# Fitting a nanobody to a helical surface of chorismate mutase

A surface that mixes nonpolar and charged side chains poses an awkward chemical problem: a binder must cover the greasy patches without stripping water from charges it cannot compensate. The site considered here, on chorismate mutase from Agrobacterium vitis, is such a surface, formed mainly by helices and an adjoining loop.

Target sequence: MPMTNMSDFRQRIDDIDRKIIELLSERFTVVREVGLFKRQHGIPVMQPERVRSVLENRALQAEQAGLSPELVRQLWTLFIEEACRMEEAV

Starting nanobody (VHH): QVQLVEYGGGSVQAGGYLRLSCVASGSTSSIYLTGWYRQAPGKERELVASIWLFGWTGYADSVKGRFTISRDNAKNTVYLQMNSLKPEDTAVYYCAAEAVSNLKGPYWGQGTQVTVSS

Computed backbone of the complex, before any changes:
């Protein structure tokens, strides 16, 4: 018989999801700073070679953490598209 | 694998317009970014416009306000509307697609010539 119930599992997931949202917020704060730096120095927002490198490295990290590399590639394409939008808007 | 074919190049006078098309075929569902590059003789290839999976678009400063990138998903086609063309826009224009299924580099079209005469 399990020692936990569905309410305990839901609470644990909710707590983790809150931390994920906090880390995403921190990530996008850094993204805004990057956008200001790029604007100040005339650096293009869109850097396709860097995007490919990030996707590749995050997929490797996913494999090491026991996560699907394909899932993580898809997640990071979403994060990177939003990052590009934020950087352009600064 | 992804194949790209560009259409719509040609010669126009300064101030004119052209619309380029990039038709994608093959395993197109993994594409997250499509871009238009251009290369003039003796110059490096430069990214001029890009469109992301969920619609964010980016432009080089030299074409902002004159060029518009768009996509018709039903036709697997990305367009580049080029208005107020200048002689310095003369180049071979290449379509490129980035796909999560191949992170070693983009897929490239064959290129299409755009010539803008003064």
């Amino acid at each position: 018989m399990p020692m936990t119930n569905m309410s305990d599992f839901r609470q644990r997931i909710d707590d983790i999801d809150r931390k994920i949202i906090e880390l995403l917020s921190e990530r996008f704060t850094v993204v805004r700073e990057v956008g200001l730096f790029k604007r100040q120095h005339g650096i293009p927002v869109m850097q396709p070679e860097r995007v490919r490198s990030v996707l590749e490295n995050r997929a490797l990290q996913a494999e090491q953490a026991g996560l699907s590399p394909e899932l993580v590639r898809q997640l990071w394409t979403l994060f990177i598209e939003e990052a590009c939008r934020m950087e352009e808007a600064v | 694998q992804v194949q790209l074919v560009e259409y719509g190049g040609g010669s126009v006078q300064a101030g004119g317009y052209l619309r380029l098309s990039c038709v994608a075929s093959g395993s197109t569902s993994s594409i997250y970014l499509t871009g238009w590059y251009r290369q003039a003789p003796g110059k490096e290839r430069e990214l001029v416009a890009s469109i992301w999976l969920f619609g964010w678009t980016g432009y080089a400063d030299s074409v902002k306000g004159r060029f518009t990138i768009s996509r018709d998903n039903a036709k697997n086609t990305v367009y580049l509307q080029m208005n107020s063309l200048k002689p310095e826009d003369t180049a071979v224009y290449y379509c490129a697609a980035e796909a999560v299924s191949n992170l070693k580099g983009p897929y490239w079209g064959q290129g299409t010539q755009v010539t803008v005469s003064s």

Numbering is sequential along each chain and follows no antibody scheme. All structures and outcomes are computed rather than measured, each effect coming from a comparison of predicted interfaces. Every mutant is made from, and judged against, the best design so far, called the current lead.

## The flanks of CDR3 and CDR2

The first mutant changes glycine 105 to asparagine and proline 106 to isoleucine, in CDR3. Both original residues only graze target Arg52. The predicted consequence is weakened binding, and the mutations are dropped. No reliable binding geometry emerges, so contacts offer no explanation, although glycine and proline may help shape the loop.

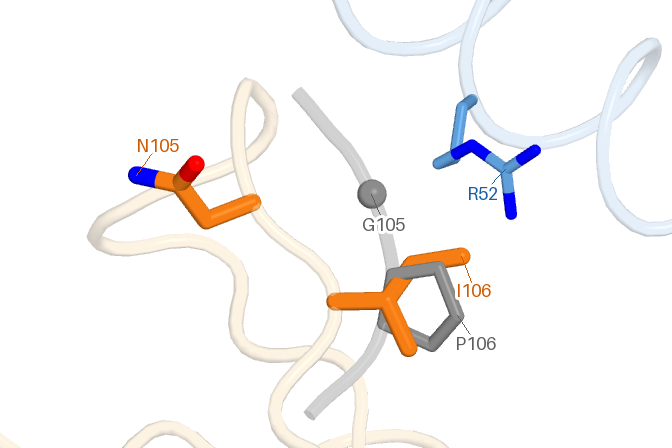
Glycine 105 to asparagine and proline 106 to isoleucine near target Arg52, with old side chains gray, new ones orange and target residues blue. Throughout, dashed lines are the polar contacts of just the one model drawn; the text counts only contacts that most of the models share.

Phenylalanine 54 to isoleucine is next paired with glycine 105 to leucine. In CDR2, Phe54 lies against target Leu78 and Glu81, and its backbone hydrogen-bonds to the latter. This mutant is modelled as a worse binder than the current lead. Its placement is uncertain, and neither mutation can be blamed alone.

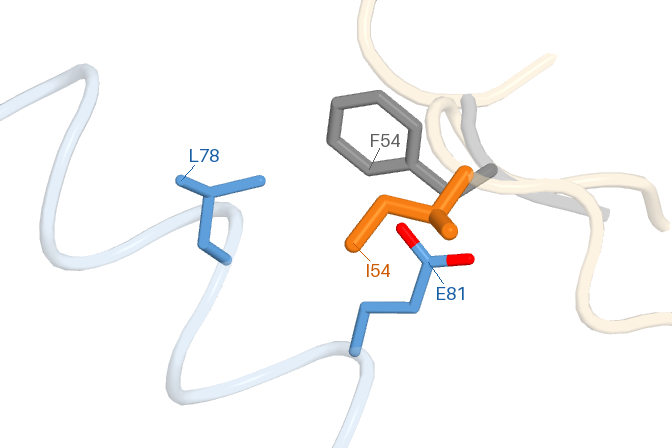
Phenylalanine 54 to isoleucine, with target Leu78 and Glu81.

Serine 50 to threonine adds a methyl group to a CDR2 residue that brushes target Met46. Predicted affinity is similar, and serine stays. Threonine makes the same marginal contact, while binder Trp56 loses its packing against target Val45. The position apparently tolerates a slightly larger neutral side chain.

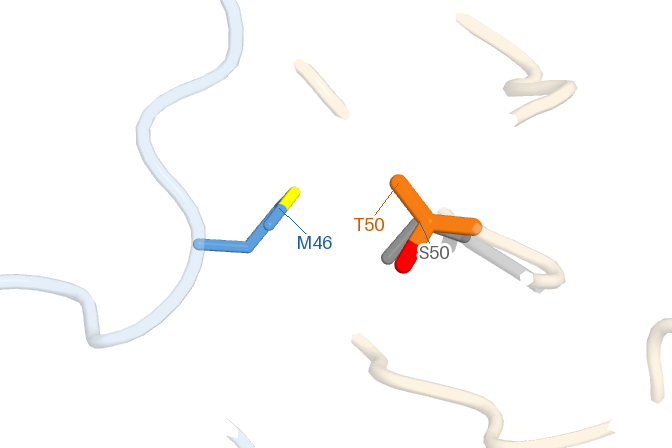
Serine 50 to threonine, beside target Met46.

Leucine 103 to valine shortens a CDR3 side chain resting on target Leu55 and Glu56. By prediction this is probably a neutral change, and it is not kept. Valine only skims target Arg52, Glu56 and Arg73, while binder Leu47 and Trp52 lose packing against target Met46 and Cys84, respectively. Leucine's contacts therefore seem dispensable.

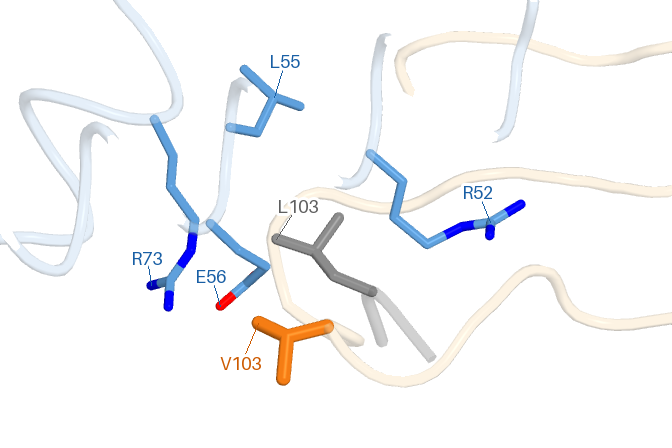
Leucine 103 to valine, with target Arg52, Leu55, Glu56 and Arg73.

## Around target Met46 and Arg73

Glycine 58 to serine alters a CDR2 position with no consistent target contact. The mutant is expected to show stronger binding and becomes the current lead. Ser58 lightly touches target Met46, and binder Trp56 now packs against that methionine, although binder Trp52 loses target Cys84. Serine may restrict the flexible backbone and so settle its neighbors.

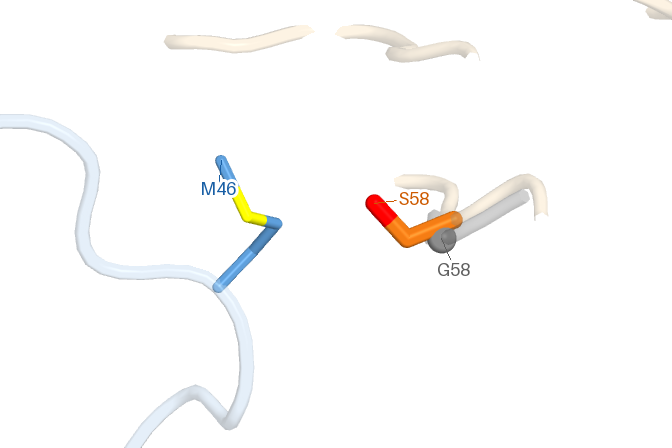
Glycine 58 to serine, beside target Met46.

Tryptophan 52 to asparagine comes together with leucine 53 to lysine. The tryptophan in CDR2 spans target Met46, Val51, Ile80 and Glu81, whereas the leucine scarcely reaches Glu81. Following these mutations, the complex is predicted to be far less stable, and the model cannot place the binder with confidence. Loss of a broad nonpolar surface is a plausible cause, but the lysine may contribute.

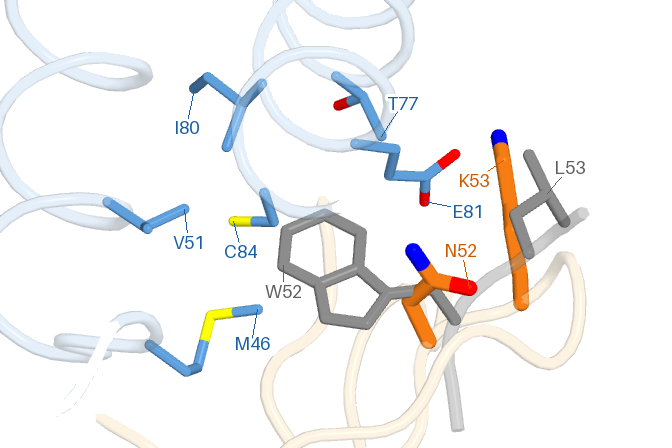
Tryptophan 52 to asparagine and leucine 53 to lysine, with target residues including Met46, Val51, Ile80 and Glu81.

Valine 100 to aspartate replaces a CDR3 residue that leans on target Arg73. The computed consequence is weakened binding. Aspartate still lies against the arginine but forms no salt bridge, so it probably pays for losing water without adequate return. Opposite charges do not pair merely by being close.

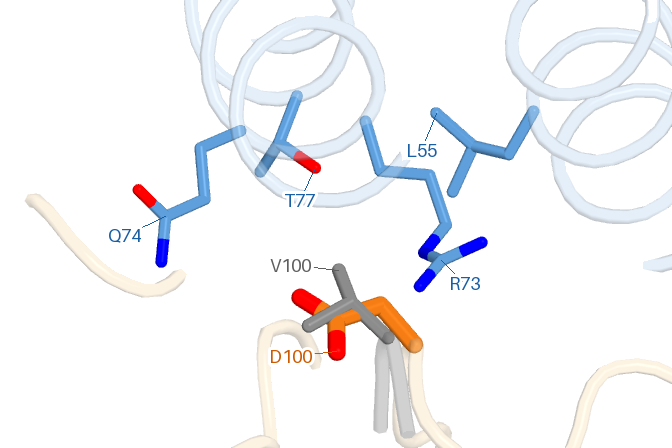
Valine 100 to aspartate, with target Leu55, Arg73, Gln74 and Thr77.

Leucine 33 to tyrosine enlarges a CDR1 residue in contact with target Met46. The mutant is a worse predicted binder than the current lead. Tyrosine meets target Pro48 instead, and the backbone of binder Leu53 gains a hydrogen bond to target Glu81. The ring may be too large for leucine's place beside the methionine.

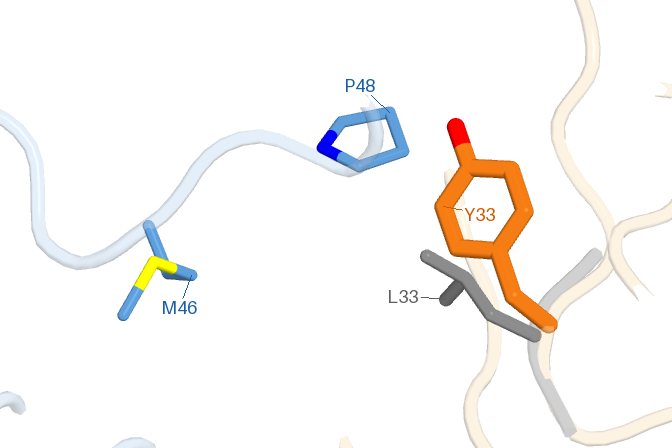
Leucine 33 to tyrosine, with target Met46 and Pro48.

## CDR2 and the helix bearing target Glu81

Serine 50 to aspartate is combined with glycine 55 to phenylalanine. The serine borders target Met46, and the glycine backbone hydrogen-bonds to target Glu81. Predicted affinity is far lower than that of the current lead, and no dependable arrangement of the complex results. Either a charge beside methionine or a bulky ring in the turn could disturb the fit.

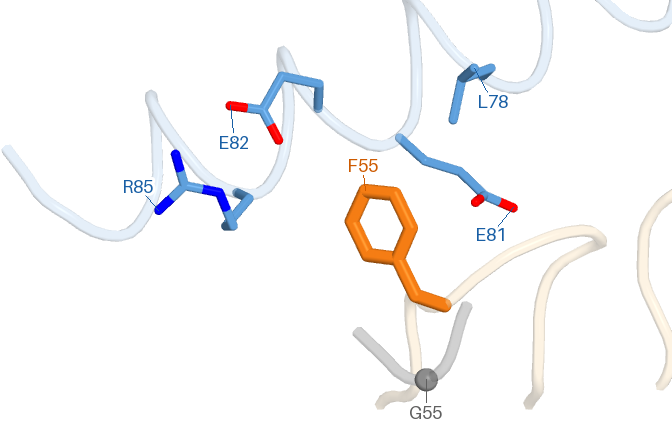
Glycine 55 to phenylalanine, with target Leu78, Glu81, Glu82 and Arg85.

Tryptophan 52 to histidine, made alone, puts a smaller, more polar ring where the indole covers target Met46, Val51, Ile80 and Glu81. The prediction marks this as probably a far worse binder. Its contacts cannot be assigned reliably, but aromatic character alone appears insufficient, and the position more likely needs a sizeable nonpolar side chain.

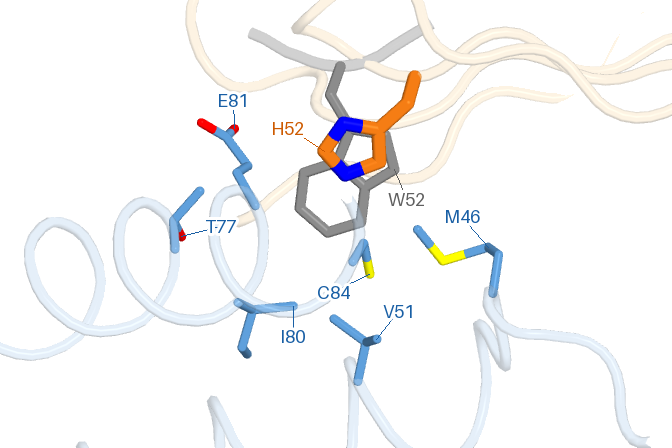
Tryptophan 52 to histidine, with target residues including Met46, Val51, Ile80 and Glu81.

Serine 50 to aspartate now appears by itself, at the edge of target Met46. The mutant is expected to show weaker binding than the current lead, and again has no well-defined placement. Since threonine is tolerated, charge is the likelier difficulty. The loss is smaller than in the double mutant, suggesting that phenylalanine at binder position 55 does additional harm.

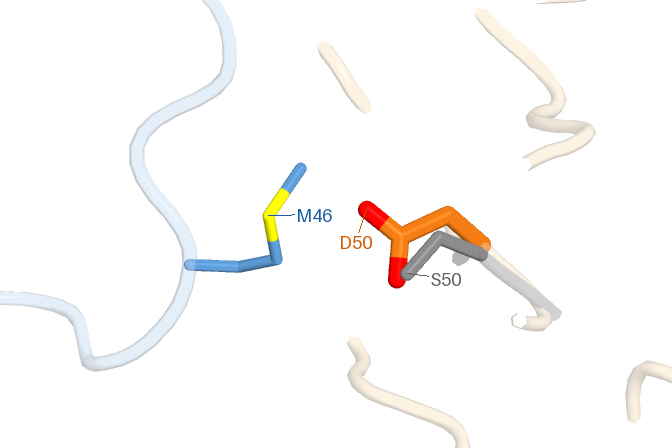
Serine 50 to aspartate, beside target Met46.

Phenylalanine 54 to glycine removes the ring that lies against target Leu78 and Glu81. Following this mutation, the modelled complex is more stable, and Gly54 joins Ser58 in the current lead. The side-chain packing disappears, but the backbone hydrogen bond to Glu81 survives. Glycine perhaps lets the turn present its backbone to the carboxylate with less strain.

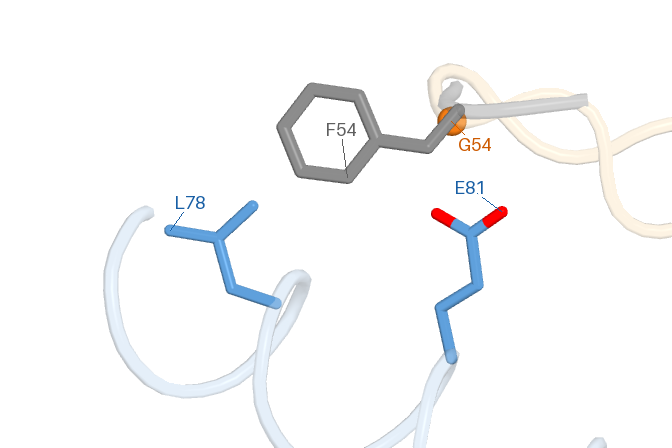
Phenylalanine 54 to glycine, with target Leu78 and Glu81.

Tryptophan 52 to methionine is made with tryptophan 56 to phenylalanine. The first indole covers target Met46, Val51, Ile80 and Glu81, and the second target Met46, Glu81, Cys84, Arg85 and Glu88. The predicted consequence is strengthened binding, and both mutations are carried forward.

Met52 retains target Met46 and Glu81, while Phe56 gives up only Met46. Binder Leu33 gains packing against target Pro48, and the Gly54 backbone gains a hydrogen bond to target Arg85. Binder Lys64 loses its salt bridge to target Glu88, and binder Glu98 its packing against target Arg52. Flexible methionine, nonpolar where histidine is polar, may let the loop reseat, although the two mutations cannot be credited separately.

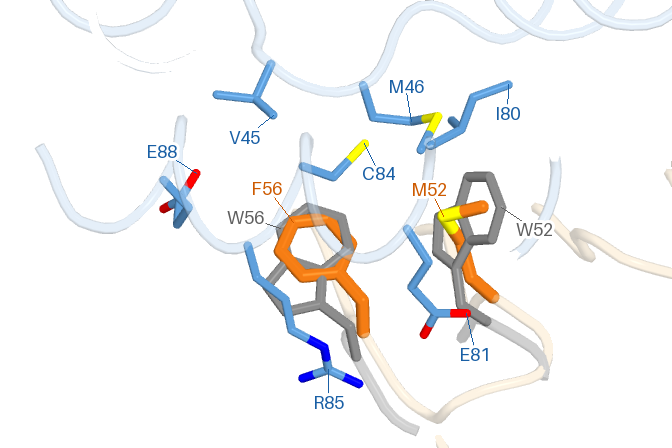
Tryptophan 52 to methionine and tryptophan 56 to phenylalanine, with target residues including Met46, Glu81, Cys84, Arg85 and Glu88.

## The salt bridge to target Arg52

Glutamate 98 to aspartate shortens the CDR3 residue that forms a salt bridge with target Arg52. The mutant is predicted to be about as good a binder as the current lead, which keeps glutamate. Aspartate preserves the bridge and packs against the arginine, while binder Leu103 ceases to do so. Either length apparently delivers the charge.

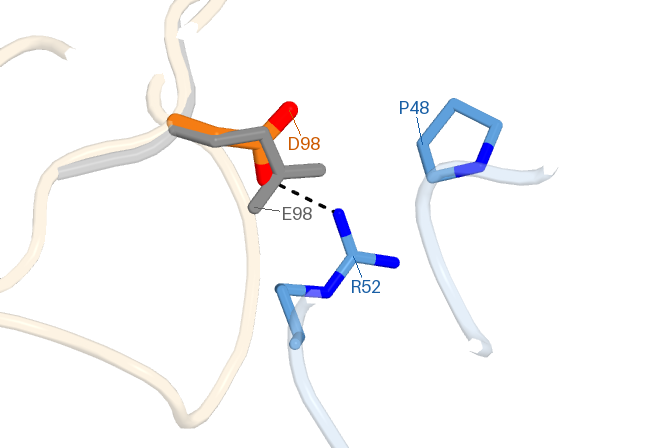
Glutamate 98 to aspartate, with target Pro48 and Arg52.

Glutamate 98 to glutamine keeps the length of the arginine's partner but removes its charge. Computed affinity is lower. Glutamine lies against target Pro48 and hydrogen-bonds to its backbone, but the salt bridge is gone, and new packing of binder Ser58 against target Met46 does not compensate. Taken with the aspartate result, this suggests that charge matters more than reach.

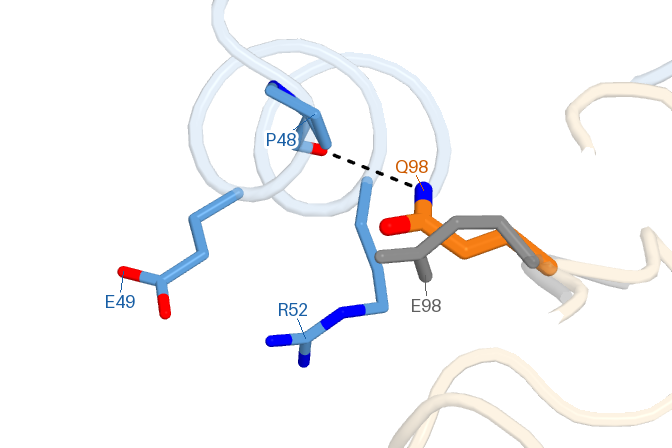
Glutamate 98 to glutamine, with target Pro48, Glu49 and Arg52.

## The helical face and its adjoining loop

Phenylalanine 56 to tryptophan, a reversion, accompanies valine 100 to tryptophan. The phenylalanine contacts target Glu81, Cys84, Arg85 and Glu88, and the valine only target Arg73. By prediction this is probably a better binder, and it becomes the current lead.

Trp56 keeps those contacts, adds target Val45 and Met46, and hydrogen-bonds to Glu88. Trp100 extends across target Arg73, Gln74 and Thr77, hydrogen-bonding to the threonine. An indole combines a broad face with a hydrogen-bond donor, which plausibly suits this mixed surface, but the share of each mutation is unknown.

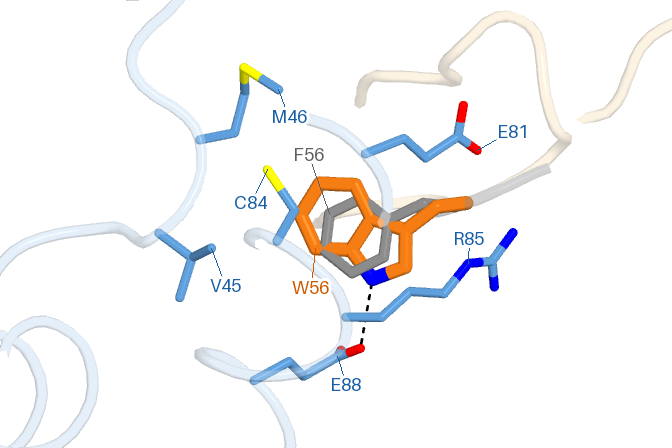
Phenylalanine 56 to tryptophan, with target Val45, Met46, Glu81, Cys84, Arg85 and Glu88.

Leucine 33 to valine shortens the CDR1 residue that now rests on target Met46 and Pro48. The mutant is expected to show weaker binding than the current lead. Valine makes no persistent target contact and seems too short. Since tyrosine also fares worse, the position appears to select closely for size and shape.

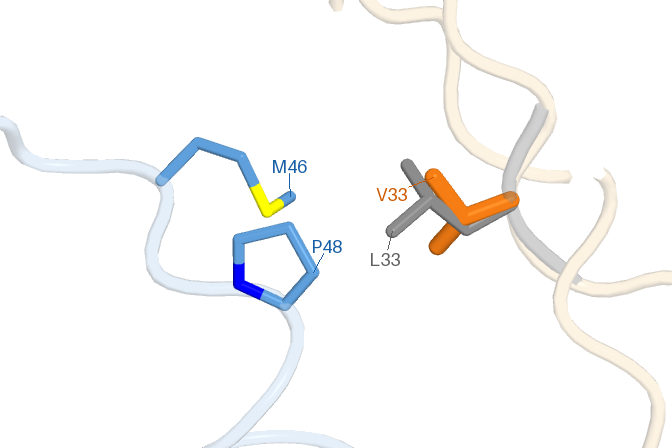
Leucine 33 to valine, with target Met46 and Pro48.

Threonine 57 to isoleucine removes the hydroxyl from a CDR2 residue in glancing contact with target Glu88. Following this mutation, the modelled complex is about equally stable, and threonine stays. Isoleucine has no lasting contact with the target, so its extra nonpolar surface presumably goes unused.

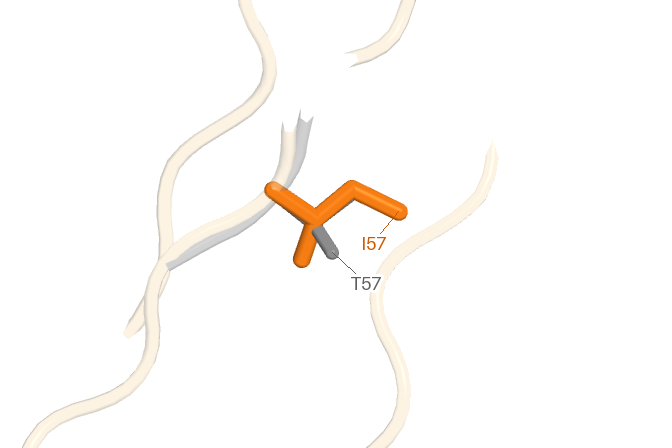
Threonine 57 to isoleucine, with no target residue near enough to be drawn.

## The interface as a whole

The best design carries tryptophan 52 to methionine, phenylalanine 54 to glycine, glycine 58 to serine and valine 100 to tryptophan. It is predicted to bind far better than the starting nanobody, with a confidently modelled interface.

Final sequence: QVQLVEYGGGSVQAGGYLRLSCVASGSTSSIYLTGWYRQAPGKERELVASIMLGGWTSYADSVKGRFTISRDNAKNTVYLQMNSLKPEDTAVYYCAAEAWSNLKGPYWGQGTQVTVSS

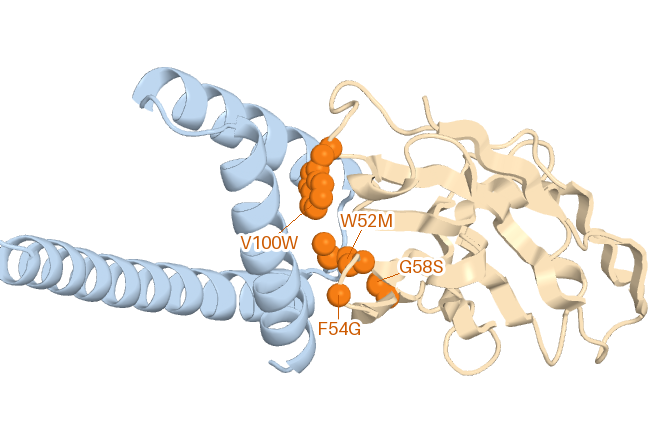
The whole final complex, with the target pale blue, the binder pale orange and side chains that differ from the start as orange spheres.

The predictions favor a CDR2 turn whose backbone, at binder positions 54 to 56, hydrogen-bonds to target Glu81, with glycine at 54 and 55. Around target Met46 they favor well-fitted nonpolar side chains, leucine at binder position 33 and methionine or tryptophan at 52, supported by serine at 58 and a small neutral residue at 50. Tryptophans at binder positions 56 and 100, favored as a pair, cover the target helix from Arg73 to Glu88, while an acidic residue at 98 engages target Arg52. Binder positions 57 and 103 appear more permissive.

The predictions disfavor aspartate at binder position 50 or 100, a smaller polar residue at 52, tyrosine or valine at 33, and loss of the charge at 98. On the less certain evidence of double mutants, they also argue against bulk at 55 and against replacing the binder's Gly105 and Pro106.